The target is a peptidase with this sequence: MIDTRDEMTWPDEHVVWQGIIDAAPEMSVPHAVHVFIFHTAKQLQSAVGQENIGGHSQAWNAPDSRGVAAVIMLNAEELYLSIVAHEASHVALYHHSGLEQTRVGARRWLKDHPESIAEMIGNLTALIWYGIPDLGSEQ

The starting minibinder has this sequence: MRKVRLSVTVIFPSKTAWRIWKHFRKRGIPIEVTVLPPPPGADPGLPNYEVQLEPDESRARETARELVEVVRENFPEAADEVERQLREQLR

Structure prediction before any mutation:
Amino acid sequence: MIDTRDEMTWPDEHVVWQGIIDAAPEMSVPHAVHVFIFHTAKQLQSAVGQENIGGHSQAWNAPDSRGVAAVIMLNAEELYLSIVAHEASHVALYHHSGLEQTRVGARRWLKDHPESIAEMIGNLTALIWYGIPDLGSEQ
Amino acid sequence: MRKVRLSVTVIFPSKTAWRIWKHFRKRGIPIEVTVLPPPPGADPGLPNYEVQLEPDESRARETARELVEVVRENFPEAADEVERQLREQLR
């Protein structure tokens, strides 16, 4: 058992903003994501322990008392919609796979049930982009 | 010391939410900003936020006044509604 949240630490001054995104309160799956925005890509990479990344996400099964079961990490130097969508897709796929329990014929499953995943990806992406501050102009 | 929770739900620009977050973080008052889905029929141009603060009980009224002042300074259109919600919690 590994709780990666306990292993990811950073100085407070490395984070330029943080907040919770509550994407779908009517859904029966975890629907809240904690978003952190680091000042720089290097600070993000150091916090994660991976080089050459512009974003990172982790998700888990057991939400906390706020309904949060995922984290998305972004950086202000590369705060692009494409990176937000990429990370939101990881979270949505993880949480949706727990709701959609079939593994047989994954290609067919995606063809038969594309709206559920697409709606979650779209909602997370839109609310993150909609609600985080525009930090790209403050360099 | 006993903490209390102050919570407002409000529509204002993301820059206003950011300035509120920075203000109370500097003051050492626990703050949590949550982005909510827009209410039904709302114009999607401005985000819908829940802002939660957890000051010590003895400083709750002062904290509430600070929040209203930061909102008034950055987005005065929302200040009266924020003040109304806080007054109901401090009655």
């Amino acid at each position: 058992m590994i709780d990666t949240r306990d292993e990811m630490t950073w100085p407070d001054e490395h984070v330029v903003w943080q907040g919770i995104i509550d994407a779908a309160p009517e859904m029966s799956v975890p629907h809240a994501v904690h978003v952190f925005i680091f000042h720089t890509a290097k600070q993000l990479q150091s916090a994660v322990g991976q080089e050459n990344i512009g974003g990172h996400s982790q998700a888990w099964n057991a939400p906390d008392s706020r309904g949060v079961a995922a984290v998305i990490m972004l950086n202000a130097e590369e705060l692009y919609l494409s990176i937000v969508a990429h990370e939101a897709s990881h979270v949505a796929l993880y949480h949706h796979s727990g709701l959609e329990q079939t593994r047989v014929g994954a290609r067919r499953w995606l063809k038969d049930h594309p709206e559920s995943i697409a709606e979650m990806i779209g909602n997370l992406t839109a609310l993150i982009w909609y609600g985080i501050p525009d930090l790209g102009s403050e360099q | 010391m006993r903490k209390v929770r102050l919570s407002v739900t409000v529509i204002f620009p993301s820059k206003t939410a950011w300035r509120i977050w920075k203000h109370f973080r500097k003051r050492g008052i626990p703050i949590e900003v949550t982005v909510l889905p827009p209410p039904p029929g709302a114009d999607p141009g401005l985000p819908n936020y829940e802002v939660q603060l957890e000051p010590d009980e003895s400083r709750a009224r002062e904290t509430a006044r600070e929040l209203v002042e930061v909102v008034r300074e950055n987005f005065p259109e929302a200040a009266d509604e924020v003040e109304r919600q806080l007054r109901e919690q401090l009655r």

All structures and outcomes here come from computed predictions, not from measurements of binding.

What happens when the starting binder, the first template, takes W21Y and P37Q? Its helix residue Trp21 rests on target Val16, Trp17 and Gln18, and its loop residue Pro37 on target Pro25 and Leu127. The pair is predicted to be beneficial, and this variant becomes the template. Tyr21 leaves Val16 but adds a hydrogen bond to Gln18, while Gln37 stays on Pro25 and bonds to the backbone of target Asp22. These polar contacts may outweigh a lost bond between binder Trp18 and Val16, though neither mutation can be credited alone.

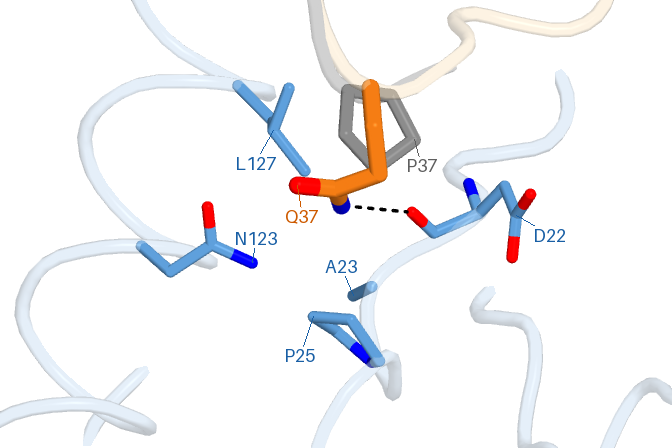
P37Q near target Asp22, Pro25 and Leu127, with the old side chain gray, the new one orange and the target's residues blue. The close-ups each come from a single predicted structure, whose polar contacts are dashed; the discussion ignores those that don't recur across predictions.

How does the binder respond to Y21I with V35H? Tyr21 touches target Trp17 and Gln18. Val35, in the second strand, pairs its backbone with target Ile20 and Asp22 and sits against Ile21, Leu127 and Gly131. Predicted binding is far weaker, and the template stays. No reliable bound arrangement emerges. Histidine may be too large and polar for valine's mostly nonpolar site, and isoleucine cannot supply tyrosine's hydrogen bond.

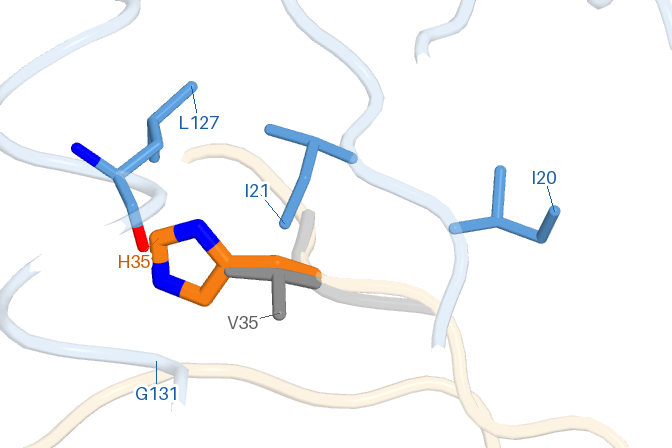
V35H overlaid on the template's pose, among target Ile20, Ile21, Leu127 and Gly131.

What about Q37L and Y49D? Gln37 bonds to the backbone of target Asp22, and Tyr49, in the third strand, lies on target Gly131 and bonds to its backbone. The variant is predicted to be strongly deleterious and cannot be placed with confidence. A plausible cause is the removal of two side chains that anchor to the target's backbone, since leucine has no polar tip and aspartate lacks tyrosine's reach.

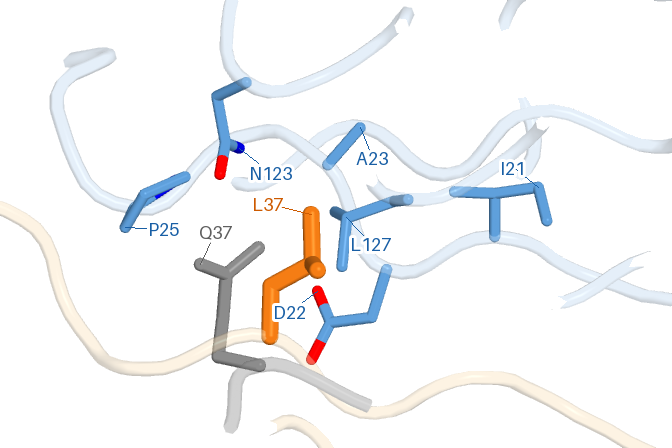
Q37L overlaid on the template's pose, near target Asp22, Pro25 and Leu127.

How do Q37I, P47M and Y49H fare together? Gln37 meets target Asp22 and Pro25, the loop residue Pro47 lies against target Tyr130 and Gly131, and Tyr49 also holds Gly131. This combination is predicted to be very harmful, and its binding mode is uncertain. Methionine may loosen a loop that proline stiffens, while isoleucine and the shorter histidine may fail to replace the old hydrogen bonds.

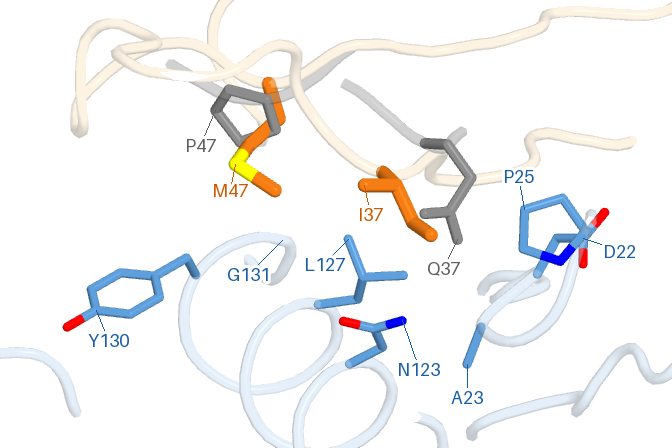
Q37I and P47M with target Asp22, Pro25, Leu127, Tyr130 and Gly131.

What follows from W18F and Y49N? On the binder's helix, Trp18 spans target Val16, Trp17, Pro133 and Leu135, while Tyr49 covers target Gly131. Binding is expected to be much weaker, with no dependable structure to inspect. Both replacements are smaller, so they probably cover less of the target than the original rings.

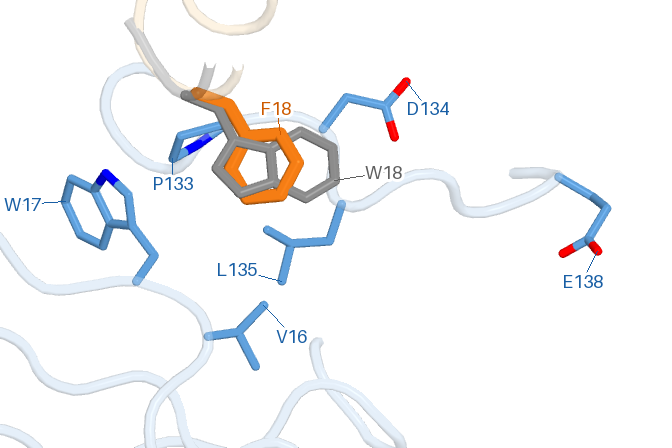
W18F among target Val16, Trp17, Pro133 and Leu135.

What if Y21A, R25K and V35L come together? Tyr21 contacts target Trp17 and Gln18, Arg25 on the same helix forms a salt bridge with target Asp12, and Val35 fits against target Ile21, Leu127 and Gly131. The set is predicted to be highly deleterious, and the complex is too uncertain to read. Alanine removes an aromatic surface, and leucine may suit the strand less well than the compact, beta-branched valine, but the three effects cannot be separated.

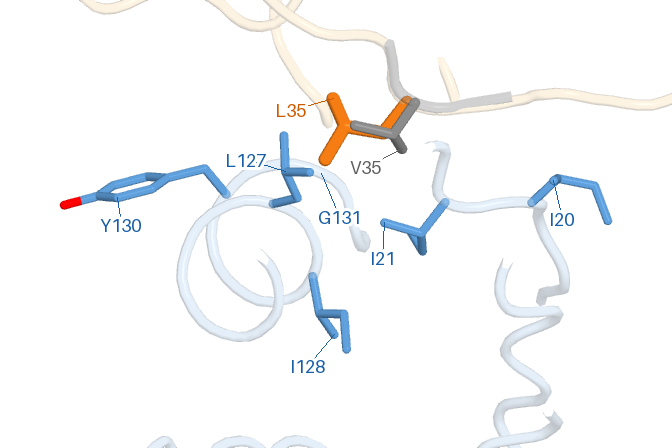
V35L superposed on the template's pose, beside target Ile20, Ile21, Leu127 and Gly131.

How does Q37L behave when paired with P44Q? Gln37 engages target Asp22 and Pro25, whereas Pro44, in the binder's loop, only grazes target Tyr130. Predicted binding falls sharply, and no trustworthy placement is found. Losing glutamine's hydrogen bond is a reasonable suspect, although removing a proline could also alter the loop's shape.

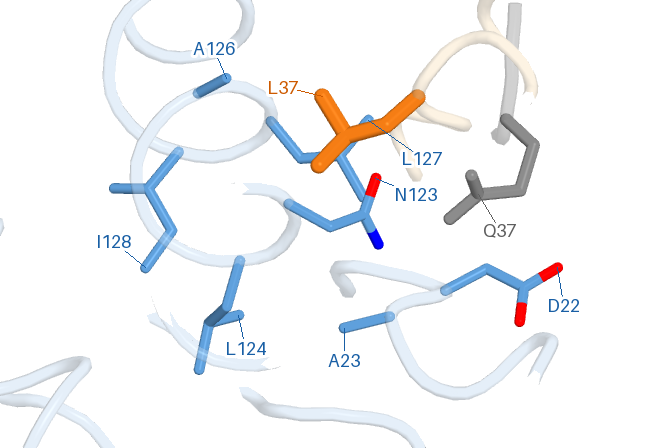
Q37L superposed on the template's pose, near target Asp22, Ala23, Asn123 and Leu127.

What do K15E, L36V and G45N do? Lys15 on the helix forms a salt bridge with target Glu138. In the loop, Leu36 lightly touches target Asp22 and Leu127, and Gly45 brushes target Tyr130. The mutations are predicted to be very harmful, leaving no clear binding mode. Glutamate could repel Glu138, and the loop may need a backbone shape that glycine adopts more easily than asparagine.

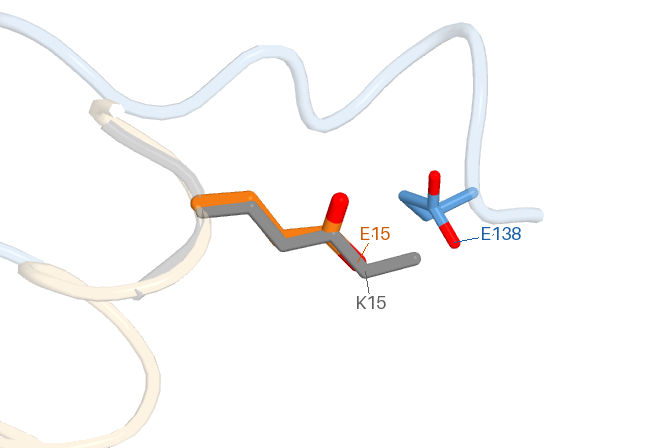
K15E laid onto the template's pose, with target Glu138.

What comes of V33I with Q37P, which restores the starting proline? Val33 pairs its backbone with target Ile20, and Gln37 contacts target Asp22 and Pro25. The variant is predicted to bind far more weakly. Ile33 keeps the strand pairing and adds contact with target Trp17, but Pro37 only skims target Asp22 and Leu127. The contacts suggest that losing glutamine is the larger cost, though that mutation is not tested alone.

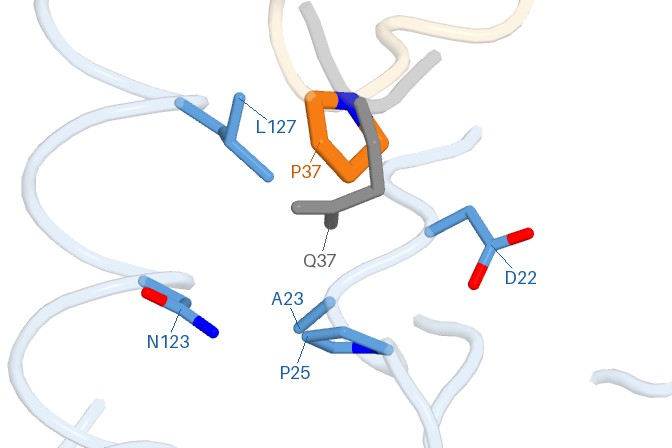
Q37P beside target Asp22, Pro25 and Leu127.

How does the template take R25M, E32P and L36Q? Arg25 pairs with target Asp12, the strand residue Glu32 lies on target Ile20 and pairs with Arg66, and Leu36 makes slight contact with target Asp22 and Leu127. The changes are predicted to be strongly deleterious, and the binder has no well-defined position. Neither salt bridge can form, and proline, lacking a backbone NH, may distort the strand that joins the target.

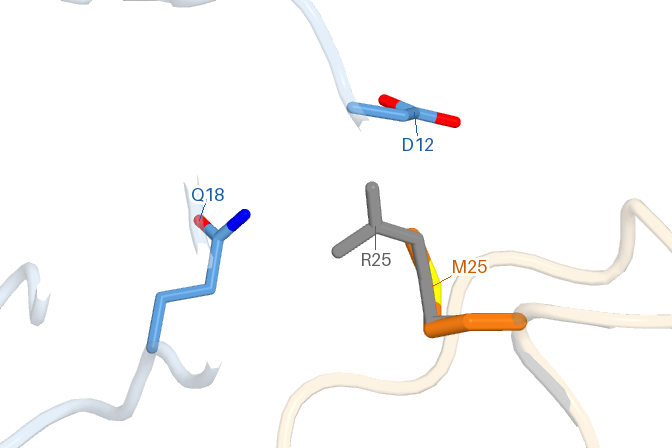
R25M laid onto the template's pose, near target Asp12 and Gln18.

What is the effect of S14K, A17Q and Q52E? Ser14 on the helix only brushes the target from Tyr130 to Asp134, and neither nearby Ala17 nor Gln52 in the third strand has a steady partner. Predicted binding is stronger, so all three enter the template. Lys14 bonds to the backbones of target Trp129 and Ile132 and leans on Tyr130 and Pro133. Gln17 lies against target Trp17 and hydrogen-bonds to both it and the Gly131 backbone, while Glu52 makes no lasting contact. Elsewhere, binder Arg25 trades its salt bridge for a bond to the backbone of target Asp12. The longer helix side chains probably help by reaching groups that serine and alanine engage poorly.

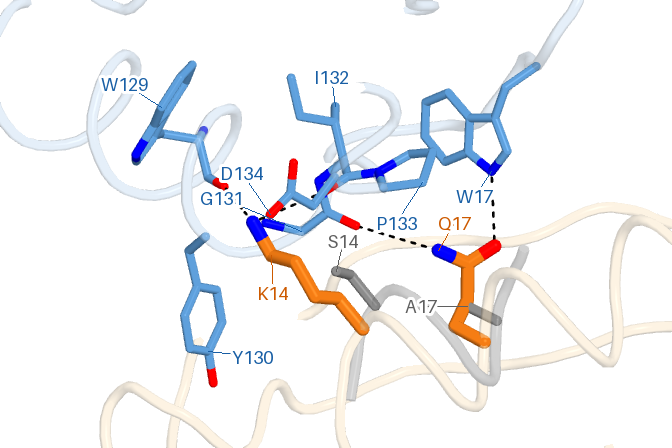
S14K and A17Q with target Trp17 and the stretch from Trp129 to Asp134.

Where do V33F and N48K lead? Val33 holds target Ile20 through its backbone, and Asn48 in the third strand has no steady target contact. The pair is predicted to be neutral and is not carried forward. Phe33 keeps the pairing, which may explain the tolerance, and Lys48 finds no partner. Binder Gln17 loses its bond to target Trp17, and binder Pro44 replaces Pro47 against target Tyr130.

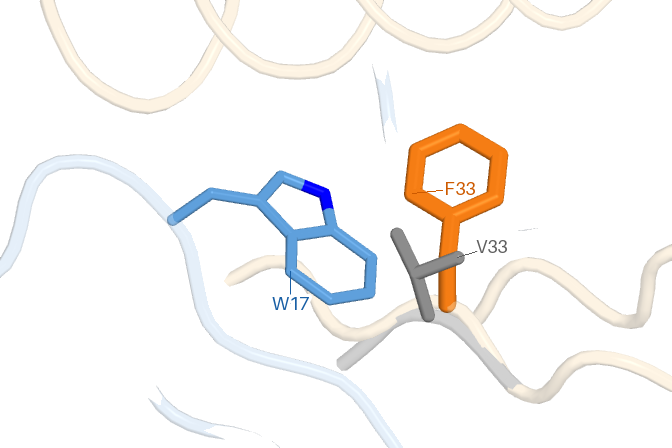
V33F next to target Trp17.

What happens with Q17L and L46G? Gln17 links target Trp17 and Gly131, while Leu46 in the loop just reaches target Tyr130. This variant is predicted to be harmful. Leu17 makes only glancing contact with glutamine's two partners, and Gly46 has no stable contact. Leucine is similar to glutamine in size, so the missing hydrogen bonds may matter, as may a more flexible loop.

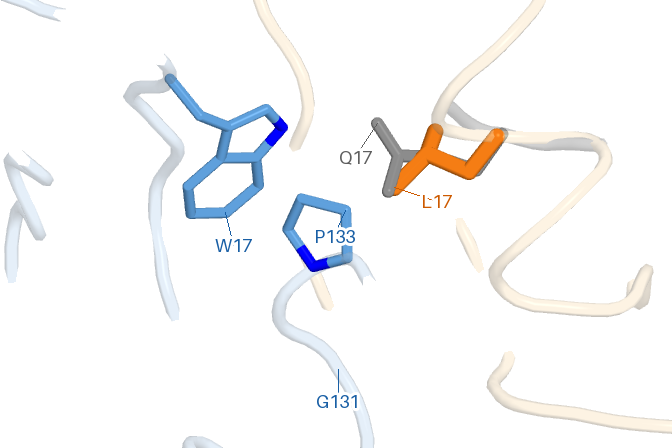
Q17L with target Trp17, Gly131 and Pro133.

How do R25K and E32M affect the design? Arg25 now bonds to the backbones of target Asp12 and Val15, and Glu32 touches target Ile20 and forms a salt bridge with Arg66. The mutations are predicted to be helpful, and both join the template. Lys25 keeps only the Val15 bond, Met32 gives up the salt bridge and lies across target Gly19 and Ile20, and binder Pro38 gains contact with target Leu127. Nonpolar packing may be worth more here than a charge pair, though the lysine could contribute too.

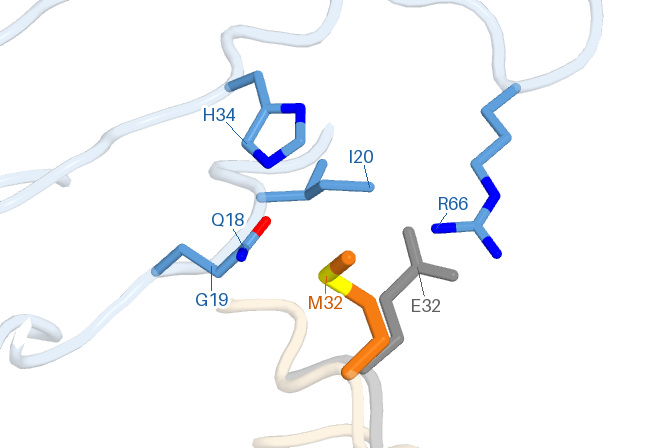
E32M among target Gly19, Ile20, His34 and Arg66.

What about Q17A, L36I and N48L? Gln17 bonds to target Trp17 and Gly131. In this template Leu36 rests on target Asp22, and the backbone of Asn48 bonds to target Tyr130. Modelled binding is much weaker. Ala17 and Leu48 have no steady contacts, Ile36 only grazes Asp22 and Leu127, and binder Trp18, Val33 and Thr34 each lose some packing. As with leucine at position 17, the loss of glutamine's bonds probably contributes, perhaps compounded by the other two mutations.

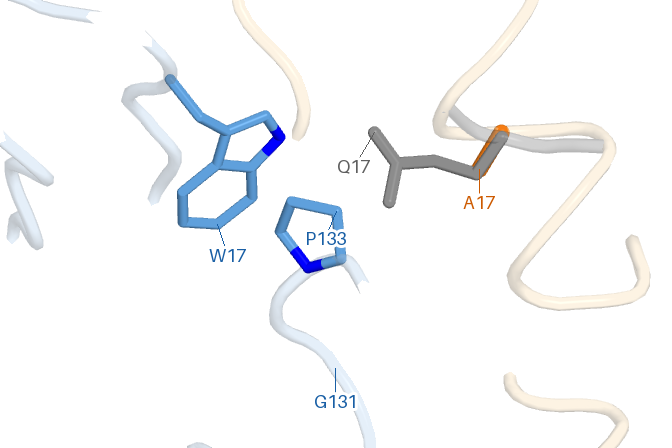
Q17A with target Trp17, Gly131 and Pro133.

How does a variant with R19Q and N48D compare? Arg19 on the helix has only marginal contact with target Glu138, and Asn48 bonds through its backbone to target Tyr130. The pair is predicted to be deleterious. Neither new residue holds on to the target, and binder Val35 and Gln37 lose some packing, although other contacts appear. Both mutations make the binder more negative, which may be unfavorable against an acidic target, but the contacts alone do not settle the cause.

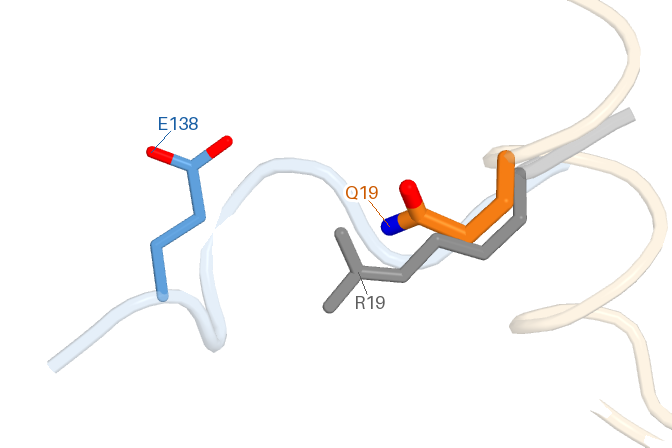
R19Q with target Glu138.

What do K14R and W18Y bring? Lys14 bonds to the backbones of target Trp129 and Ile132 and touches Tyr130, while Trp18 covers target Val16, Trp17, Pro133, Leu135 and Glu138. Predicted binding is about the same, so the template is kept. Arg14 preserves both bonds and adds a salt bridge with target Asp134, and the smaller Tyr18 retains Trp17, Pro133 and Leu135. Each mutation may be harmless, or a gain from one may offset a loss from the other.

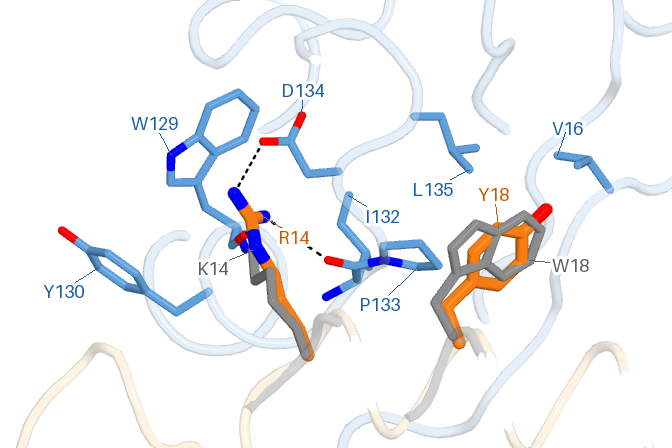
K14R and W18Y with target Val16, Trp129, Ile132, Pro133, Asp134 and Leu135.

What if the loop receives two aromatic rings, through Q37Y and P47F? Gln37 now lies against target Ala24 and Met27 and hydrogen-bonds to Glu26, and Pro47 rests on target Tyr130. The variant is predicted to be strongly harmful. Tyr37 touches target Pro25 without a hydrogen bond, Phe47 meets Tyr130 and Gly131, and binder Val33 and Thr34 lose some packing. The rings apparently fail to make up for glutamine's contacts, and their bulk may shift the neighboring strand.

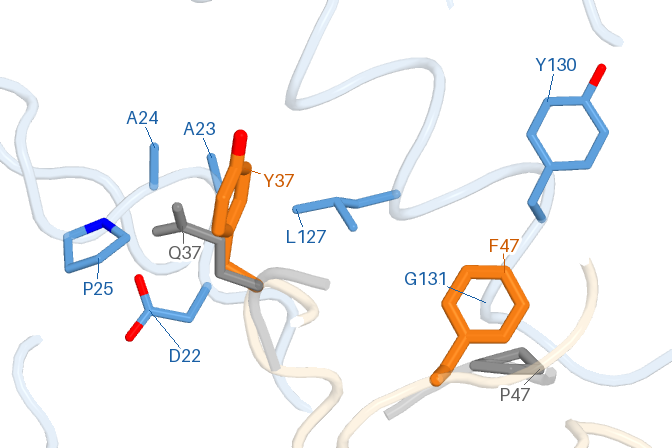
Q37Y and P47F near target Ala24, Pro25, Leu127, Tyr130 and Gly131.

The best design carries S14K, A17Q, W21Y, R25K, E32M, P37Q and Q52E. Its interface is modelled with confidence, and its predicted binding is far stronger than that of the starting binder.

Its sequence is: MRKVRLSVTVIFPKKTQWRIYKHFKKRGIPIMVTVLQPPPGADPGLPNYEVELEPDESRARETARELVEVVRENFPEAADEVERQLREQLR

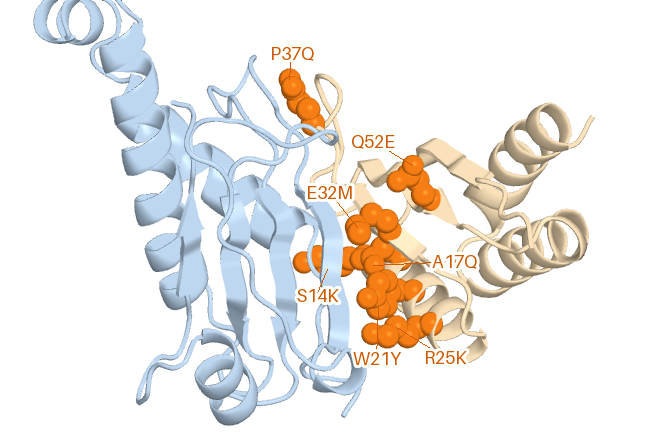
The whole final complex, with the target pale blue, the binder pale orange and the side chains that differ from the start as orange spheres.

The predictions favor a binder that grips this target with a strand, a helix and a loop. Because mutations always come in groups here, the preference at any single position is an inference. On the strand, binder Val33 and Val35 pair with the target's backbone at Ile20 and Asp22. Position 33 can accept a larger side chain, whereas position 35 appears to need a compact, nonpolar one such as valine. Methionine suits position 32, over target Gly19 and Ile20.

On the binder's helix, the favored residues are a long, positive hydrogen-bond donor at 14 for the backbones of target Trp129 and Ile132, and glutamine at 17 to bridge target Trp17 and Gly131. A large aromatic at 18 covers target Trp17, Pro133 and Leu135, tyrosine at 21 serves target Trp17 and Gln18, and lysine at 25 reaches the backbone of target Val15. In the loop and the strand after it, the predictions favor Gln37, hydrogen-bonding to the target's loop from Asp22 to Glu26, and Tyr49, lying on target Gly131. Every variant that replaces either is predicted to bind far more weakly.

The predictions argue against swapping Gln17 or Gln37 for nonpolar residues, enlarging Val35 or shrinking Tyr49. They also suggest caution about putting proline in the pairing strand, removing the loop's Pro44 or Pro47, or taking positive charge away from the helix where it faces target Glu138.